# Tuning a minibinder against methionyl-tRNA formyltransferase

The starting design was a 65-residue minibinder with two helices and three strands, modelled against methionyl-tRNA formyltransferase from Bacteroidota. All structures and outcomes described here were computed, and none was measured.

Target sequence: MDAGQLRIVYMGTPDFAVEPLRRLVEGGYHVVGVVTVPDKPAGRGLKVQESAVKRYATQALPEVPLLQPVKLKDPTFVEAFRALSPDLAVVVAFRMLPEVIWAMPELGTFNLHASLLPQYRGAAPINWAVINGETETGVTTFLLNREIDCGAILMQRRLPISGTDTAGTVHDALMELGAGLVLETVDALAAGTVRPVVQPDAAESRLKPAPKIFKEDCRLVGEGKNWRDYPVRGLYDKIRGLSPYPGAWCGFRETTMKVLAAHCEAFSAGEVPQTADFDSDGRQYLRVACADGWLYVDRLQVAGKRAMETEEFLRGYRF

Starting binder: MIFEVELTEEEFKDFLLYLKDIFGATDEELEVLKDEFERLKKEGDEDDFTPYSRNGFLFYIKPKR

Structure prediction before any mutation:
Amino acid sequence: MDAGQLRIVYMGTPDFAVEPLRRLVEGGYHVVGVVTVPDKPAGRGLKVQESAVKRYATQALPEVPLLQPVKLKDPTFVEAFRALSPDLAVVVAFRMLPEVIWAMPELGTFNLHASLLPQYRGAAPINWAVINGETETGVTTFLLNREIDCGAILMQRRLPISGTDTAGTVHDALMELGAGLVLETVDALAAGTVRPVVQPDAAESRLKPAPKIFKEDCRLVGEGKNWRDYPVRGLYDKIRGLSPYPGAWCGFRETTMKVLAAHCEAFSAGEVPQTADFDSDGRQYLRVACADGWLYVDRLQVAGKRAMETEEFLRGYRF
Amino acid sequence: MIFEVELTEEEFKDFLLYLKDIFGATDEELEVLKDEFERLKKEGDEDDFTPYSRNGFLFYIKPKR
């Protein structure tokens, strides 16, 4: 079947879901419906807030139905979705769909995941790949089924992770790569050339997970633990893998601070650090001795204060 | 990147500072988020949230129940 003849329903919300939709529309694909989140009232601001996907769709697809269900199981939404007669549904950065919706298109519903499935299933694949020091990640398109991130793999594309990448920089690169992969996946489904690959059962595999990140997951050094017990590269990887969000944190005086950017330097030959805690010249650097090198804090945020570069912080804070 | 952000009142205050300092959220946007957080505390159910998007990140913000 020609890819331009498939009836596609596209579902997405934020700015990064706009690029695959734009490429589909500009490429002449038959987008017959768009699904996004409801508008939100602006409170005192008085302006209704629309999703990025809605703003694009109302401009580029003014005659295409735009559906904004509050509840995805609502019979009114289900009937409206069915009336679009989708051959295929494409989901990018959207809410979890009920089976009644994702099972409806004859070619299925596929989602874009920011890992090399089956590795890093879960809510935070980009963060965990970087935290764990991976040198490669990627994007995967996969068919939805009853289990989260476990459906058959359609296509993948790989991306190297540099030693200085953050979760944020990897995210930006993966979104560009992912937009291309969405179109390739639609073309392959239309041509009938896809060979879906069944994913292994999570209980029977030695897979690395990517669970939702909680505050305690972001702690650099456990309470009562010594910085000197941690390899410096591992802490650096954790900082960059939690940047720009949620932010790695540690104890600092009688409060906490987030370490938003850092660098590390191996100890010089014969170097014996004089302290087991933060060390500073009061002017340029704030650092801590780890197992094998210095971790330098380059940008930080003390709880309740604004974020600052370390030099700025030291001008206002005595060590 | 998509984050479900479930916050206490104190965590929300810190989160707003983070959005301003790291993601460049404007004071007008922060006032909207404050109003929505209060509304959800009073009137929201478990499925309600405030979406906030900036710099390719999407936050689904709601108070802890």

The binder lay mostly across target loops. Its aromatic residues Phe3, Phe15, Tyr18, Phe23, Phe57 and Phe59 gathered around the target's Pro244 and Tyr245. Binder Met1 rested against target Ile126, Ala167 and His171, while binder Asp21 met target Arg306 and Ala307. The second helix and second strand faced the target loop carrying Lys40 and Ala42.

Each mutant was built from and compared with the parent, meaning the best design up to that point.

## D35A

Given D35A, the mutant was expected to bind about as well as the parent. Asp35, on the binder's second helix, had only grazed target Arg44, and alanine made no lasting contact. So marginal an interaction probably left little to lose. The parent was retained.

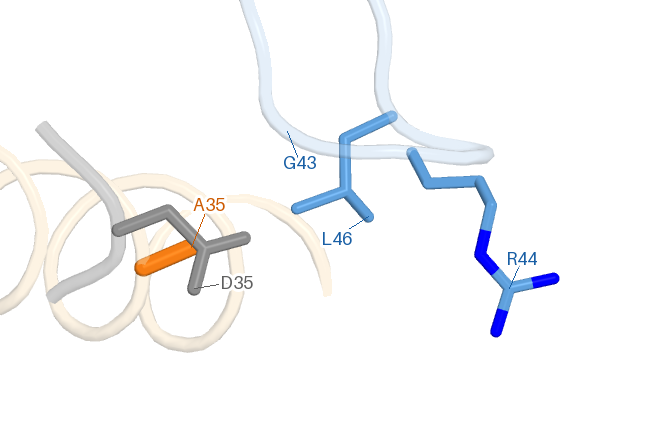
D35A near target Gly43, Arg44 and Leu46, with the old side chain in gray, the new one in orange and target residues in blue. Dashes in these pictures mark polar contacts in a single prediction; the description keeps to bonds found in a majority of the models.

## G56L

For G56L, the prediction was weaker binding. Gly56, in a binder loop, had made a backbone hydrogen bond to target His171. Leucine traded that bond for packing against target Asp15, His171 and Met175. Glycine allows backbone shapes that other residues resist, so the added contact may have come at the price of a strained loop.

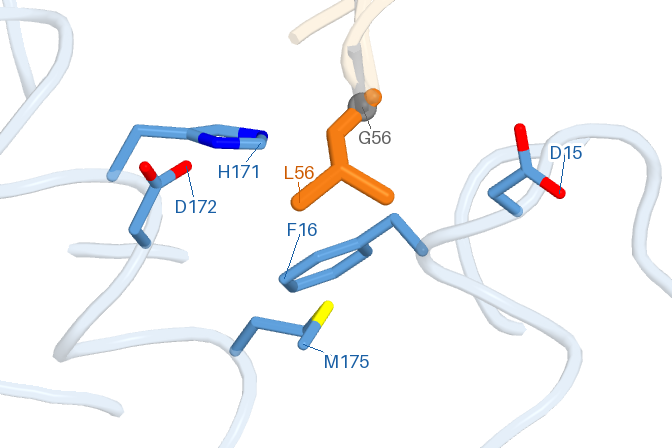
G56L with target Asp15, His171 and Met175.

## M1E

The M1E mutant's predicted affinity sank below the parent's. At the start of the first strand, glutamate touched target Ala124 and Ile126 and hydrogen-bonded to the latter's backbone, but gave up methionine's contacts with target Ala167 and His171. A charged group is costly to remove from water, which may explain its poor fit in this largely nonpolar spot.

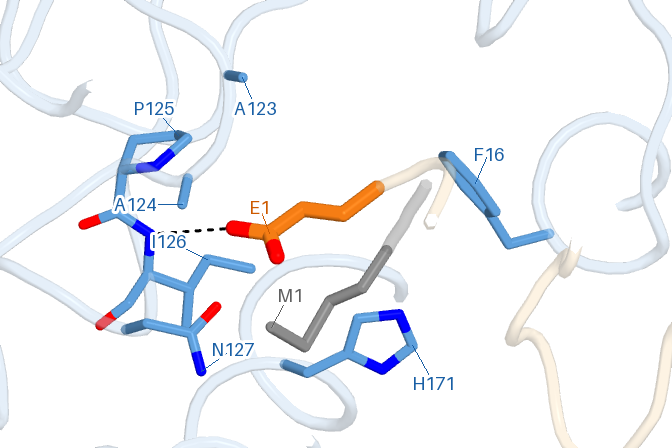
M1E with target Ala124, Ile126 and His171.

## V32L+E36Q

In the model, V32L+E36Q made the binder less sticky toward the target. Both changes lay on the second helix. Leucine leaned on target Ala42 as valine had, while glutamine hydrogen-bonded to the backbone of target Pro41 and also met Ala42. Elsewhere, binder Phe49 lost its backbone hydrogen bond to target Lys40, and binder Met1 lost touch with target Ala167. Those losses may have outweighed the local gains, though neither change could be blamed alone.

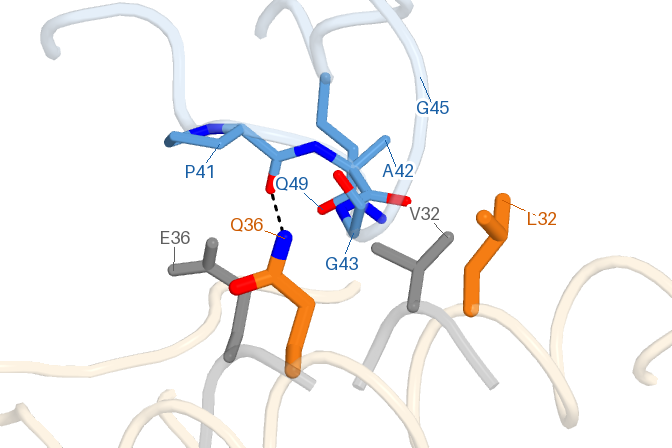
V32L+E36Q with target Pro41, Ala42 and Gly43.

## F3Y+I22L

With F3Y+I22L, the mutant was expected to fall far short of the parent in binding. Phe3, on the binder's first strand, had rested against target Tyr245, while Ile22, on its first helix, had skimmed target Pro244, Leu260, Arg299 and Ala307. The mutant could not be placed reliably on the target. The added hydroxyl, the shifted side-chain branch or both may have disturbed the packing.

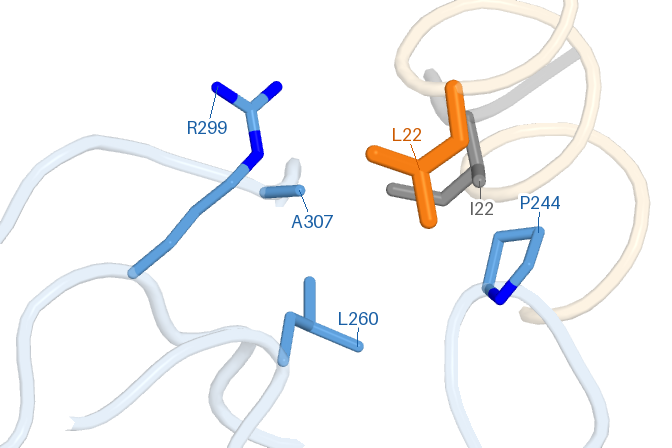
I22L with target Pro244, Leu260, Arg299 and Ala307.

## D21I

The computed verdict on D21I was much weaker binding. Asp21, on the binder's first helix, had lain against target Arg306 and Ala307 and hydrogen-bonded to the Ala307 backbone. No trustworthy arrangement emerged for the mutant. Isoleucine's side chain offers neither hydrogen bonds nor negative charge, so it probably suited this basic loop poorly.

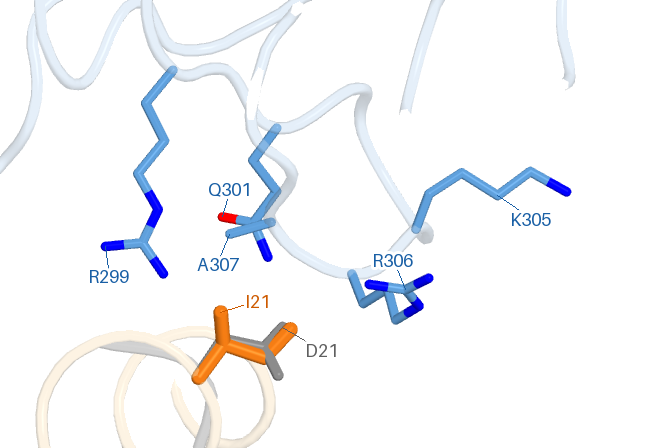
D21I, laid onto the parent's pose, with target Arg299, Gln301, Arg306 and Ala307.

## D35E+P51M

The modelled affinity of D35E+P51M rose above the parent's. Binder Glu35, one carbon longer than aspartate, reached target Arg44 to form a salt bridge and a hydrogen bond to its backbone. On the second strand, proline had touched only target Lys40. Methionine added packing with target Val37 and Gln49, plus a backbone hydrogen bond to Gln49. Either change could have driven the gain, and both were carried forward in the new parent.

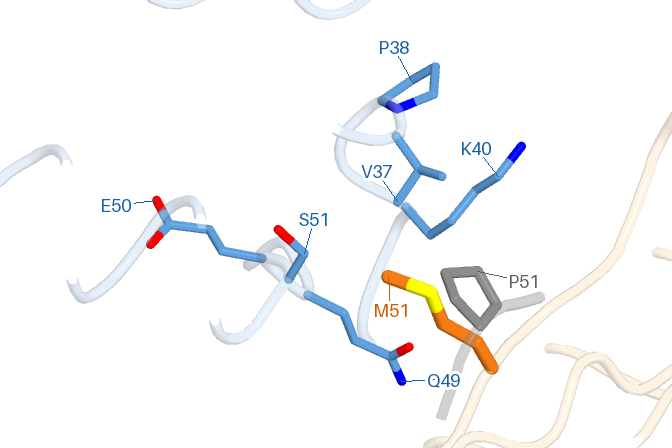
P51M with target Val37, Lys40 and Gln49.

## F57A+L58V

F57A+L58V left the binder with a far weaker predicted grip. On its third strand, Phe57 had covered target Pro244, and Leu58 had met target Thr13 and Pro14. With both side chains shortened, the binder's position became uncertain. Loss of nonpolar surface was a plausible cause, but the two effects could not be separated.

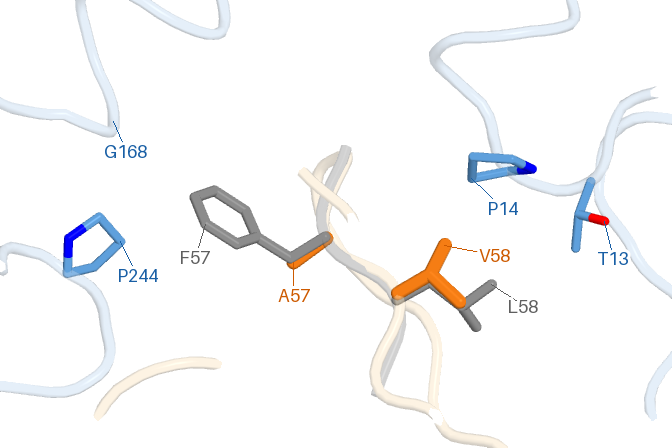
F57A+L58V with target Thr13, Pro14, Gly168 and Pro244.

## D48T

Given D48T, binding was expected to lag far behind the parent's. Asp48, in a binder loop, had merely brushed target Lys40, and threonine found no stable partner. Farther away, hydrogen bonds from binder Glu4 to target Lys212 and from binder Asp21 to target Gln301 disappeared. The local contacts did not explain so large a drop, although aspartate may have helped shape the loop.

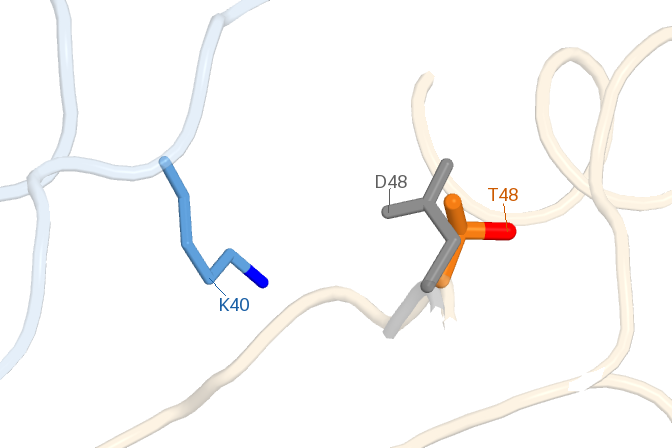
D48T with target Lys40.

## Y18H

For Y18H, the prediction was stronger binding. On the first helix, histidine preserved tyrosine's hydrogen bond to the backbone of target Pro244 and its packing with target Tyr245. It gave up contact with target Leu260 but hydrogen-bonded to target Lys258, while binder Ile22 settled against Pro244. The smaller ring, with two nitrogens available for hydrogen bonding, may have matched this site better. This mutant became the parent.

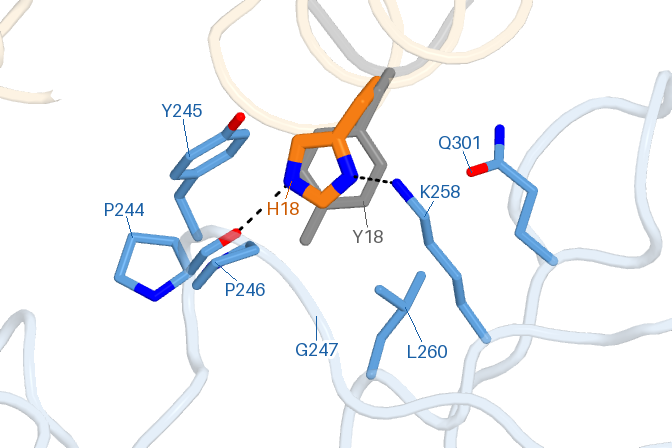
Y18H with target Pro244, Tyr245, Lys258 and Leu260.

## Y52H

The Y52H mutant's computed affinity dropped below the parent's. Tyr52, on the binder's second strand, had made only glancing contact with target Gln49, and histidine held no steady contact. Neighbouring binder Met51 also stopped packing against Gln49, suggesting that the tyrosine had helped position it.

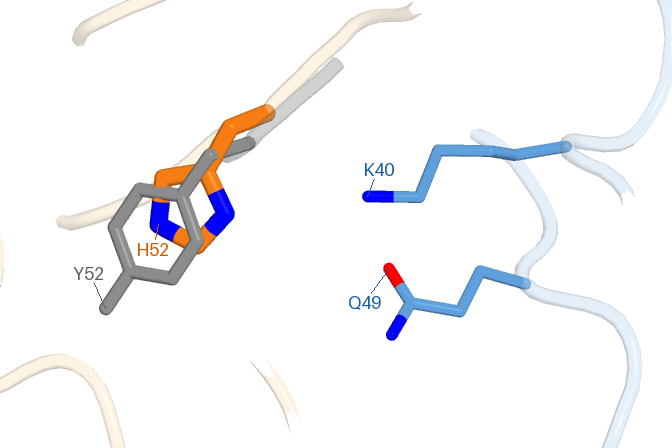
Y52H with target Lys40 and Gln49.

## F57K

As modelled, F57K rendered the binder far less sticky. Lysine on the third strand formed a salt bridge with target Asp172 but abandoned phenylalanine's packing against target Pro244. Further salt bridges appeared elsewhere, while binder Asp21 lost its hold on target Ala307. The new charge pairs apparently could not repay these losses.

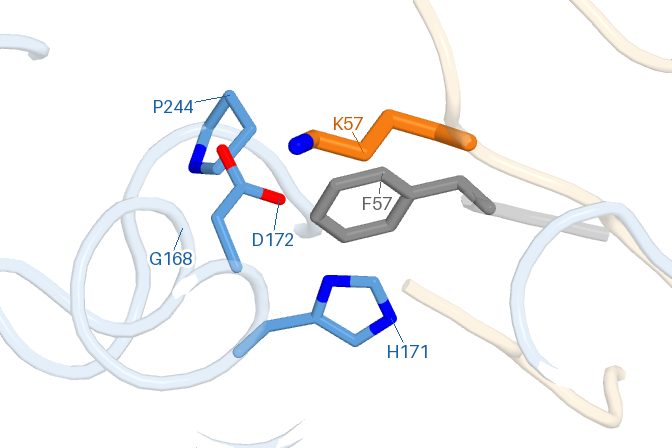
F57K with target His171, Asp172 and Pro244.

## E4W

With E4W, the mutant was expected to bind less well than the parent. Both residues made the same backbone hydrogen bond from the first strand to target Lys212, so the contacts did not account for the decline. Removing a negative charge near that lysine may have contributed.

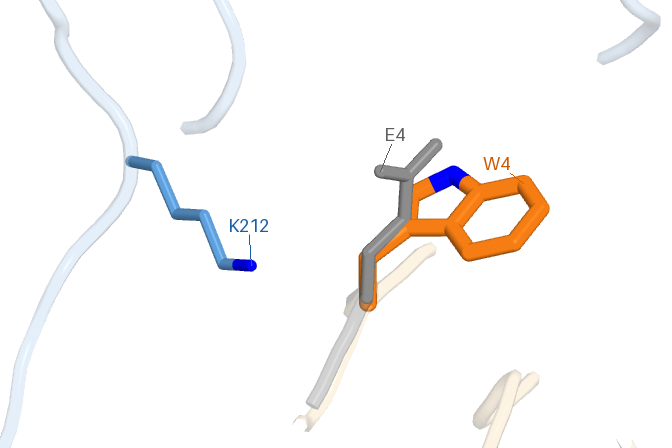
E4W with target Lys212.

## K20R

The computed verdict on K20R was tighter binding. Lys20, on the binder's first helix, had no persistent target contact, and arginine only just reached target Arg306. So faint a contact between like charges did not explain the gain. The change was kept.

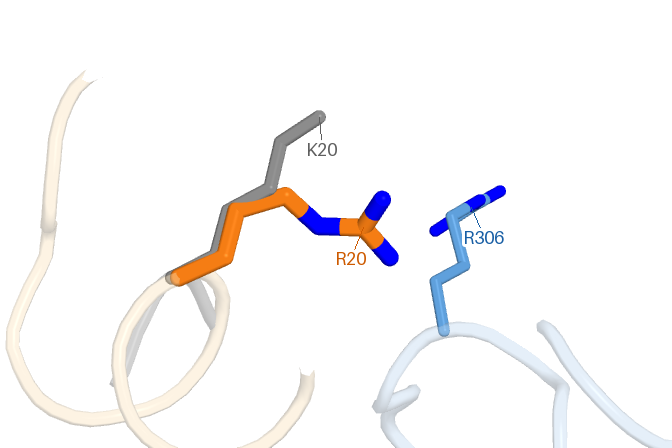
K20R with target Arg306.

## The resulting design

The best design carried Y18H+K20R+D35E+P51M. It was predicted to bind far better than the starting design, and its interface was modelled with confidence.

Final binder: MIFEVELTEEEFKDFLLHLRDIFGATDEELEVLKEEFERLKKEGDEDDFTMYSRNGFLFYIKPKR

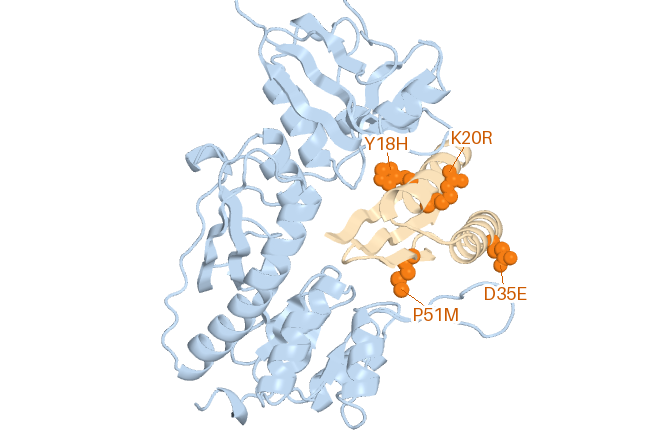
The final complex, with the target in pale blue, the binder in pale orange and the side chains that differ from the start as orange spheres.

## What this target wants from a binder

The predictions favored an aromatic cluster around target Pro244 and Tyr245, supplied by binder Phe3, Phe15, Phe23, Phe57 and Phe59, with a compact hydrogen-bonding histidine at position 18. Around it, they favored a binder with nonpolar Met1, Asp21 against the target's Arg306 loop, and Glu35 together with Met51 along the target's Lys40 loop. Binder Glu4, Arg20, Asp48 and Tyr52 were also preferred to the alternatives tried, despite little side-chain contact with the target.

The predictions argued against glutamate at binder position 1, lysine at 57, a nonpolar replacement at 21, bulk at 56 and shrinking 57 and 58 together, as well as the pairs F3Y+I22L and V32L+E36Q. Added contacts tended to be favored only when the existing packing and backbone hydrogen bonds largely survived.